# Shaping a minibinder against a lipoyl-binding domain

The starting design is a 94-residue minibinder that lays its third and fourth helices across strands and loops of its target, a lipoyl-binding domain-containing protein.

Target sequence: MKAMIEEIYSPCKGKVEEIFVDESSYVYEWEKLMMIQKNDGTVEEIKVGISGHIRSVNIEIGQEIDVDTLLLKLEDDLLITGCE

Starting design: SEDELAEELAEILYDMIKDFLLNDPNGDPEEFAELLKDIALEYFPDDPKKAFRVVRAAFKEVLEDDDVDEKRAHKAFVAVNVEFGKVIDAYLDN

This is the structural model for those sequences.
Amino acid sequence: MKAMIEEIYSPCKGKVEEIFVDESSYVYEWEKLMMIQKNDGTVEEIKVGISGHIRSVNIEIGQEIDVDTLLLKLEDDLLITGCE
Amino acid sequence: SEDELAEELAEILYDMIKDFLLNDPNGDPEEFAELLKDIALEYFPDDPKKAFRVVRAAFKEVLEDDDVDEKRAHKAFVAVNVEFGKVIDAYLDN
């Protein structure tokens, strides 16, 4: 069966302001992963409702990004949240 | 029961997501994500994390189907995370 790798694309155009994770990180649902400063001066917090291991971080602080930019890959651990 | 509601919602969402990916190739994923969010929250208006988890489970099941456009599915799922993130941020920032 396929591994469940989620590819997280930027929802907005902007510049990477802060990254809270790296390839060794385990993350919980809705944890802040990074912050993008949008061109209008507001900040977008990147969060996902998936828990699991960060497989790659494909951008760096200061990088200009667009809606087609892949930010990170997250391996969904598939086991965690069905009981809530 | 909540389990019966979640199963009913999951079936509805599965059909909607699969139809979007297979039969609506020019559809706007942001518009679609907003619709999924609204429907899921009708089922669980006081538990947006649970509503999201049902949507996530439906996407996971659709992605197991080799016939769908996986990149487009991932982009639609990111749009769902954006829509639910707004709702859950308001909830978590209380």
């Amino acid at each position: 069966m396929k591994a469940m790798i989620e590819e997280i694309y930027s929802p907005c155009k902007g510049k990477v302001e802060e990254i809270f994770v790296d390839e060794s990180s385990y993350v919980y649902e809705w944890e802040k992963l990074m912050m993008i400063q949008k061109n209008d001066g507001t900040v977008e917090e990147i969060k996902v409702g998936i828990s699991g291991h960060i497989r790659s971080v494909n951008i760096e602080i200061g990088q200009e990004i667009d809606v087609d930019t892949l930010l990170l890959k997250l391996e969904d651990d598939l086991l965690i949240t069905g009981c809530e | 029961s909540e389990d019966e509601l979640a199963e009913e919602l999951a079936e509805i969402l599965y059909d909607m997501i699969k139809d979007f990916l297979l039969n609506d190739p020019n559809g706007d994923p942001e518009e679609f994500a907003e619709l999924l969010k609204d429907i899921a929250l009708e089922y669980f208006p006081d538990d947006p994390k649970k509503a999201f988890r049902v949507v996530r489970a439906a996407f996971k099941e659709v992605l197991e189907d080799d016939d769908v456009d996986e990149k487009r599915a991932h982009k639609a799922f990111v749009a769902v995370n954006v829509e639910f993130g707004k709702v859950i941020d308001a909830y978590l920032d209380n």

Binder K49, F52, F84 and I88 gather around target W30, while binder N81 hydrogen-bonds to the backbone of target G49. Helix 3 forms salt bridges with target E29 and D76, and helix 4 with target D68 and K47.

Every structure and outcome here is computed, and none is measured in a lab.

## Design 1: K50H, N81F and I88L

Problem: Binder K50 has no steady target contact, N81 touches target V48 and bonds to G49, and binder I88 rests on target W30. Is the K50H, N81F, I88L variant predicted to be a stronger binder?

Solution: No, it is predicted to be weaker, and the starting design stays. The variant cannot be placed reliably on the target. Phenylalanine cannot make asparagine's hydrogen bond, which may matter, but any of the swaps could contribute.

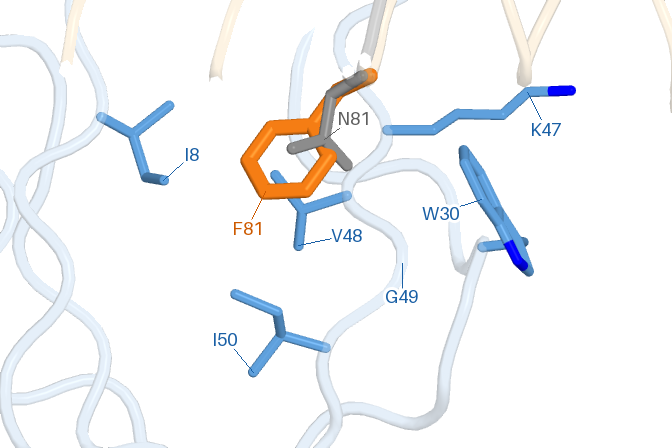
N81F near target W30, V48 and G49, with the old side chain gray, the new one orange and target residues blue. Each close-up shows one of several predicted models, with close polar atoms joined by dashes; some don't hold up in repeat predictions, and the text doesn't count them.

## Design 2: R53M and F84N

Problem: Binder R53 forms a salt bridge with target E29, and binder F84 lies against target W30. Which direction does predicted affinity move with R53M and F84N?

Solution: Sharply downward, so both are dropped. No dependable binding arrangement emerges. Removing a charge pair while putting a polar amide beside tryptophan plausibly costs too much, though the effects cannot be separated.

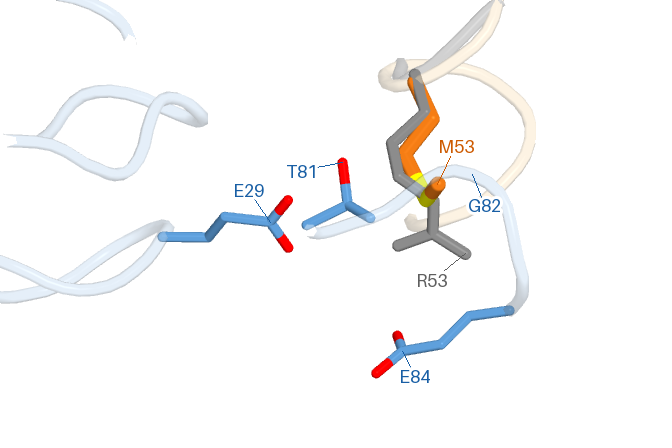
R53M, laid onto the earlier design's pose, near target E29, T81, G82 and E84.

## Design 3: K60W

Problem: Binder K60, on helix 3, leans on target M4. How should K60W be categorised: affinity-enhancing, affinity-reducing or affinity-neutral?

Solution: Affinity-neutral in the prediction, and it is not kept. Tryptophan meets the same methionine and finds no new partner, which suggests that bulk alone adds little here.

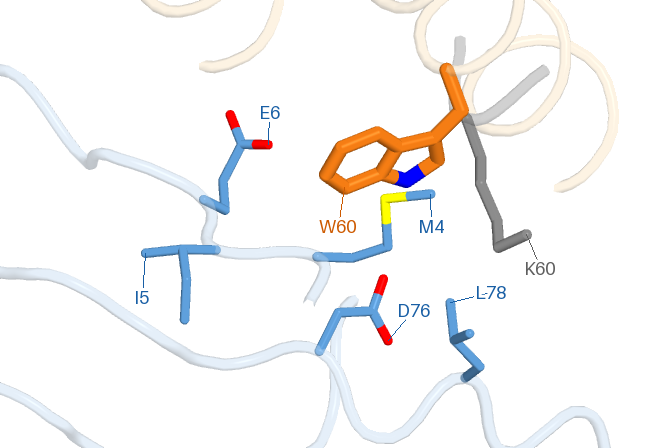
K60W beside target M4, D76 and L78.

## Design 4: K60Y and V78T

Problem: Binder K60 touches target M4, and V78 on helix 4 touches target I8. What is the net effect on binding of K60Y with V78T?

Solution: A predicted net gain, making this the best design so far. Y60 contacts target M4, D76 and L78 and hydrogen-bonds to D76. Binder T78 bonds to the backbone of target Y9. Meanwhile, binder R53 loses its salt bridge to target E29, and binder R56 leaves target I50. The new hydroxyls seem to find useful partners, but neither swap can claim the gain alone.

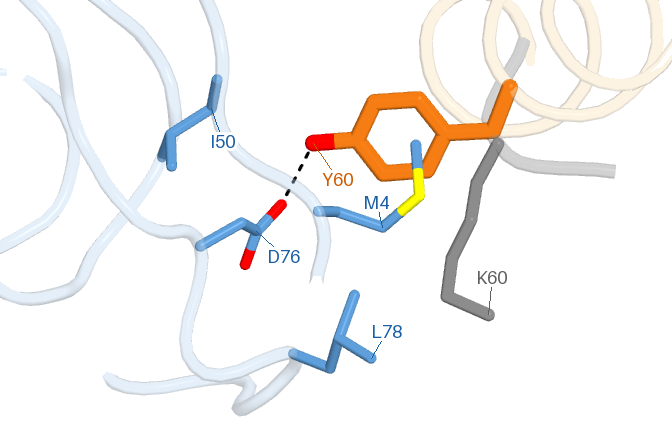
K60Y among target M4, I50, D76 and L78.

## Design 5: R53M and K71Y

Problem: Binder R53 now rests against target I80, and K71 on helix 4 against target Y9. Is R53M with K71Y expected to enhance or reduce affinity?

Solution: It is expected to reduce it, and the pair is set aside. Both contacts survive, Y71 adds a hydrogen bond to target D68, and binder R56 regains target I50. These contacts do not explain the decline, though removing positive charges facing an acidic target might.

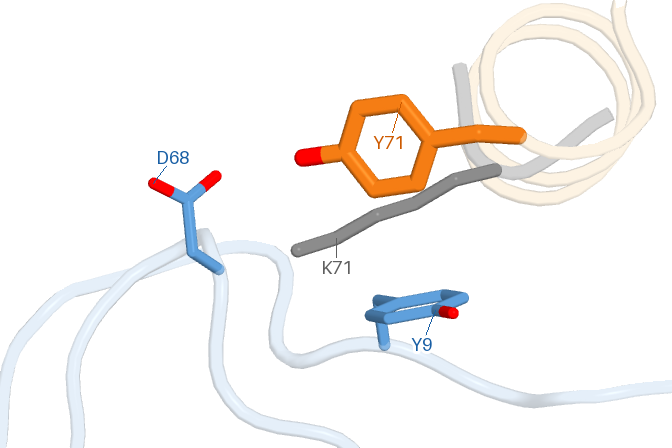
K71Y with target Y9 and D68.

## Design 6: F84L and K86R

Problem: On helix 4, F84 sits against target W30, and K86 forms a salt bridge with target E44. What is the likely effect of F84L and K86R?

Solution: Likely no real change in modelled binding, so neither is adopted. L84 only grazes target W30. Binder R86 preserves the salt bridge but lies near the similarly charged target K38. The swaps may each be mild, or they may offset one another.

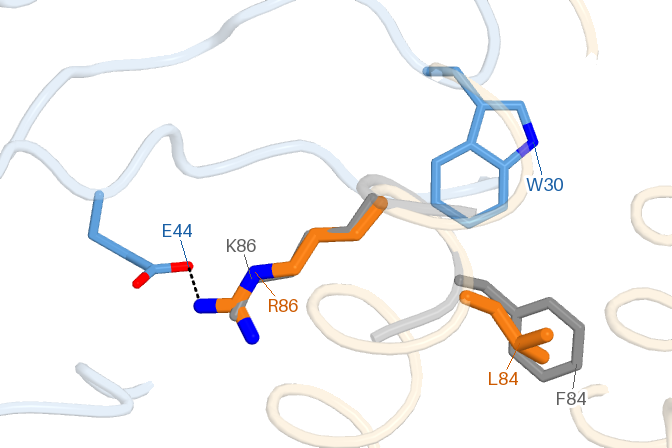
K86R and F84L with target E44 and W30.

## Design 7: N81H

Problem: Binder N81, on helix 4, contacts target V48 and hydrogen-bonds to the backbone of target G49. Is the N81H variant predicted to bind more strongly?

Solution: No, it is predicted to bind about as well, and asparagine stays. Histidine keeps the bond and fits against target V48, G49 and I50. Binder F52 gains contact with target I50 as binder F77 loses it, and binder R56 loses its own bond to target G49. A ring seems acceptable here if it can still supply the hydrogen bond.

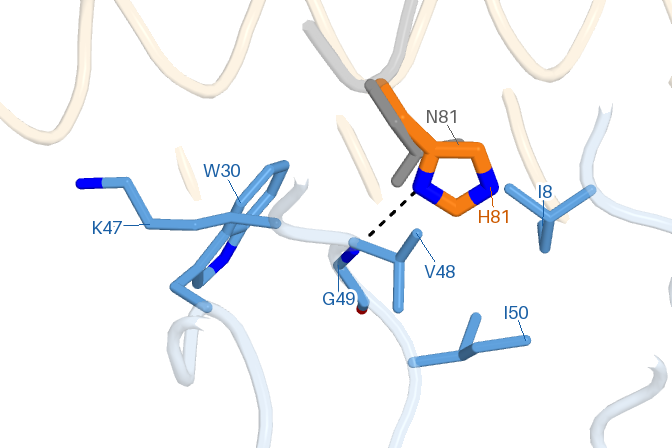
N81H beside target V48, G49 and I50.

## Design 8: H74K and N81S

Problem: Binder H74 hydrogen-bonds to target E6 and lies along E6, E7 and Y9 of that strand. Binder N81 holds target V48 and G49. Which way does computed affinity move with H74K and N81S?

Solution: Downward, and both are discarded. K74 forms a salt bridge with target E7 and still touches Y9, but the E6 bond disappears. Binder S81 keeps target V48 yet appears too short to bond to G49. Binder F77 also leaves target E6, while binder V82 reaches target E44. Either missing hydrogen bond could account for the loss.

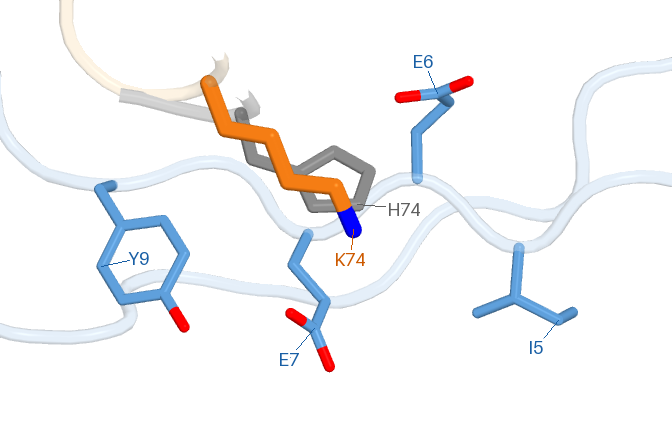
H74K along target I5, E6, E7 and Y9.

## Design 9: E30M and N81K

Problem: Binder E30, on helix 2, just brushes target P11, while binder N81 engages target V48 and G49. Does E30M with N81K count as affinity-enhancing, affinity-reducing or affinity-neutral?

Solution: Strongly affinity-reducing by prediction, so neither is kept. The modelled complex is too uncertain to show contacts. A long, charged lysine may fit poorly against the largely nonpolar target loop, although E30M could share the blame.

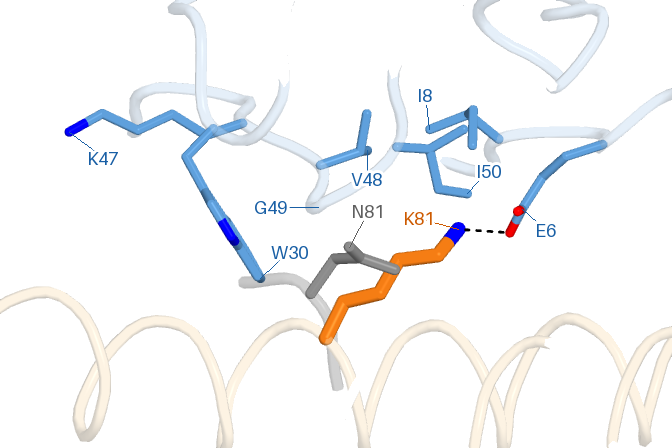
N81K near target W30, K47, V48, G49 and I50.

## Design 10: K71Y

Problem: Binder K71 lies against target Y9. What is the net effect on binding when the best design so far receives K71Y alone?

Solution: A predicted net loss, and lysine stays. Tyrosine again touches target Y9 and hydrogen-bonds to target D68, so this swap is unfavorable even without R53M. A positive charge near that aspartate may be worth more than a neutral hydrogen bond.

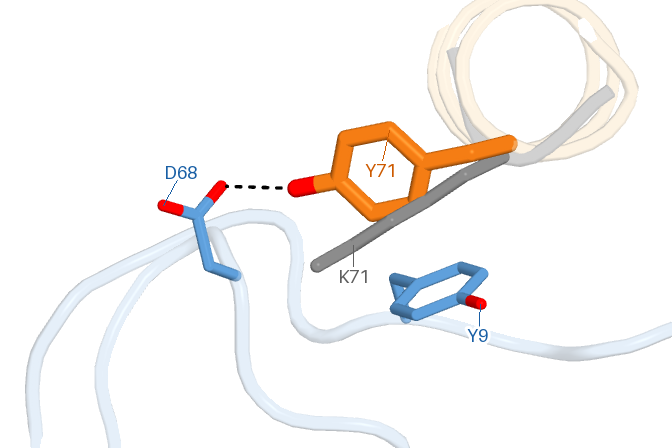
K71Y next to target Y9 and D68.

## Design 11: K75L and N81I

Problem: Binder K75 touches target Y9 and forms a salt bridge with target D68. Binder N81 contacts target V48 and bonds to G49. Are K75L and N81I together expected to enhance or reduce affinity?

Solution: They are expected to reduce it and are dropped. L75 keeps target Y9, and binder I81 meets target W30 and V48, but the salt bridge and backbone bond are gone. Nonpolar contact apparently fails to make up for one or both.

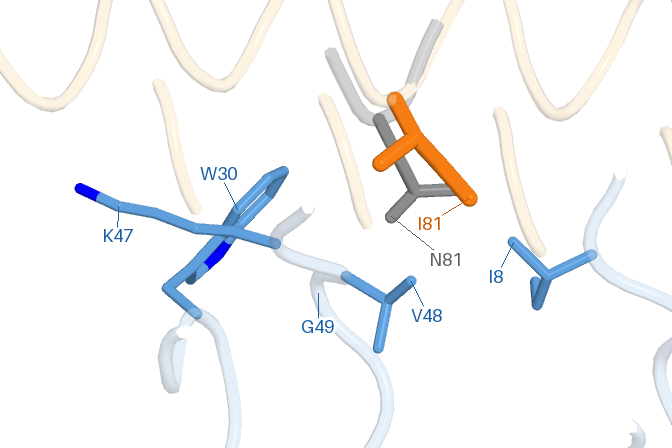
N81I among target W30, V48 and G49.

## Design 12: V82L and L92E

Problem: On helix 4, V82 rests on target P11, and binder L92 has no lasting target contact. What is the likely effect of V82L with L92E?

Solution: Likely a gain in computed binding, and both enter the best design so far. L82 still rests on the proline, and E92 finds no steady partner. The contacts leave the improvement unexplained, and neither swap is tested alone.

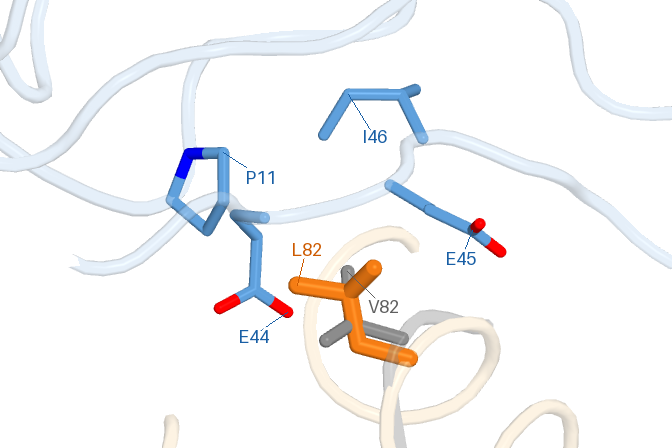
V82L near target P11, E44, E45 and I46.

## Design 13: A79H

Problem: Binder A79, on helix 4, makes no consistent contact with the target. Is the A79H variant predicted to be a stronger binder?

Solution: Yes, it is predicted to be stronger, and the swap is carried forward. Histidine reaches target P11. Aromatic rings often sit well against proline, so the larger side chain probably extends the interface to a surface alanine cannot reach.

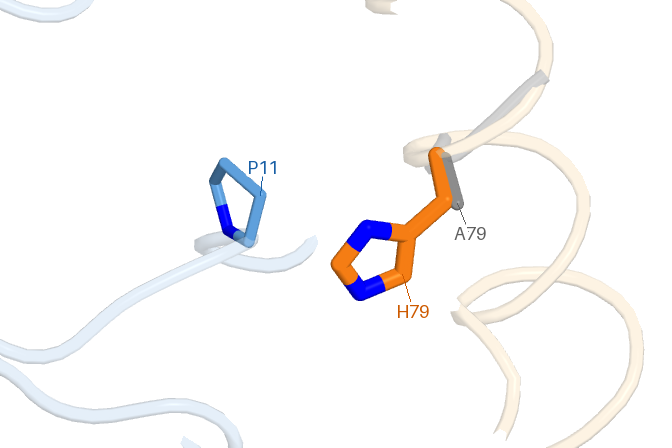
A79H beside target P11.

## Design 14: L82V and G85A

Problem: Binder L82 now touches target P11 and E44, while binder G85 only skims target W30. Where does predicted affinity move with L82V and G85A?

Solution: Upward, and both are kept. The restored V82 touches only target P11, and binder A85 tucks against target W30 and K47. Binder K71 loses a salt bridge it had formed with target D68. Alanine's methyl may fill a gap and steady the helix, but its share cannot be separated from the return to valine.

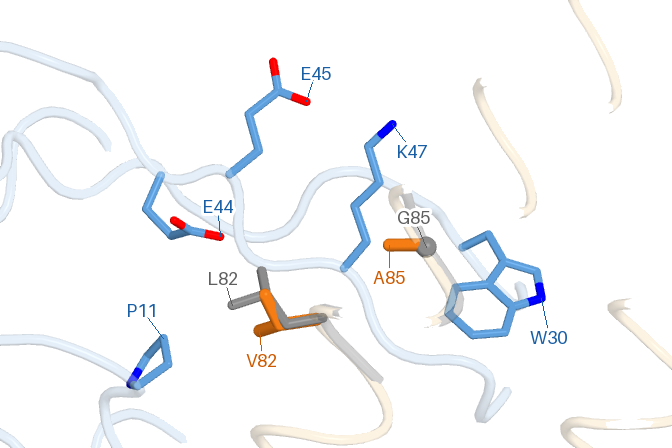
L82V and G85A with target P11, W30, E44 and K47.

## Design 15: T78Y

Problem: Binder T78 hydrogen-bonds to the backbone of target Y9. Which category fits T78Y: affinity-enhancing, affinity-reducing or affinity-neutral?

Solution: Affinity-reducing, by a large predicted margin, so it is rejected. Tyrosine trades the bond for contact with target I8, P11, I46 and V48. Binder R56, F77 and N81 gain target D76, I50 and W30 respectively. However, binder F52 leaves target W30, and R56 loses its links to target E29 and G49. The bulky ring probably shifts the binder out of its preferred seat.

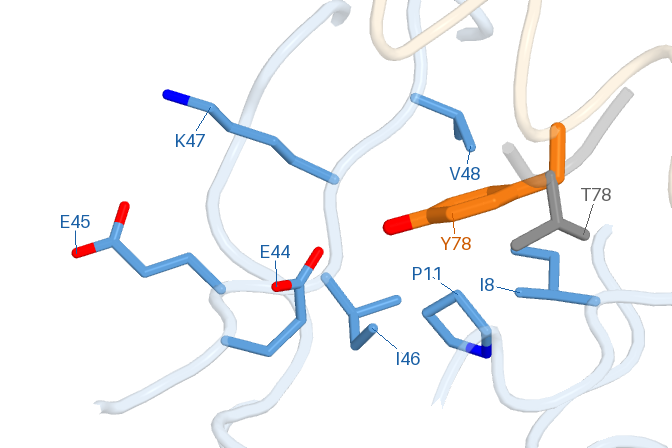
T78Y among target I8, P11, I46 and V48.

## Design 16: T78V, E83A and D93S

Problem: Binder T78 bonds to the target Y9 backbone, while E83 and D93, also on helix 4, have no regular target partners. What is the net effect on binding of T78V, E83A and D93S?

Solution: A predicted net gain, and all three are kept. V78 gives up the bond and nestles against target Y9 and P11, while binder A83 and S93 remain without steady contacts. Compact shape may matter more than the hydroxyl at position 78. Shedding negative charges near an acidic target could also help, so the credit stays undivided.

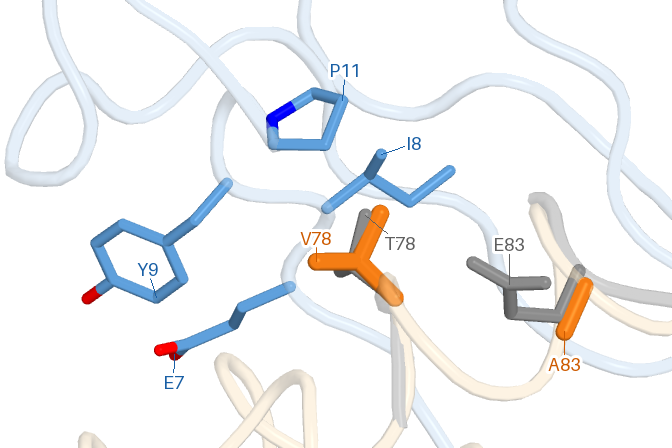
T78V and E83A with target E7, I8, Y9 and P11.

## What this target wants

Design 16 is the overall best, with a confidently modelled interface and far better predicted binding than the start. It carries K60Y, A79H, E83A, G85A, L92E and D93S.

Final design: SEDELAEELAEILYDMIKDFLLNDPNGDPEEFAELLKDIALEYFPDDPKKAFRVVRAAFYEVLEDDDVDEKRAHKAFVHVNVAFAKVIDAYESN

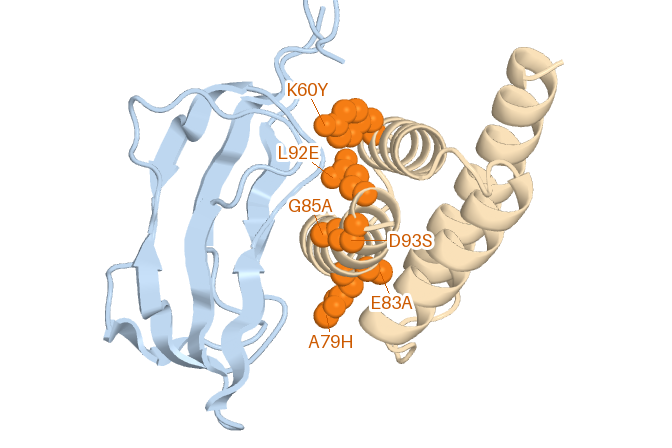
The whole final complex, with the target pale blue, the binder pale orange and side chains that differ from the start as orange spheres.

The predictions favor nonpolar cover for target W30, supplied by binder F52, F84, A85 and I88. Around target P11, they favor compact residues such as binder V78 and V82, joined by a histidine ring at 79.

They also favor well-placed polar groups. Binder position 81 suits asparagine or histidine, which bond to the target G49 backbone, while binder H74 bonds to target E6 and binder Y60 to target D76. Binder R56 pairs with target E29, binder K71 and K75 with target D68, and binder D89 with target K47.

The clearest things to avoid are tyrosine at binder position 78 or 71, each unfavorable alone despite new contacts. Combined swaps also argue, less directly, against losing the hydrogen bond at 81 or removing positive charges that pair with the target's acidic residues.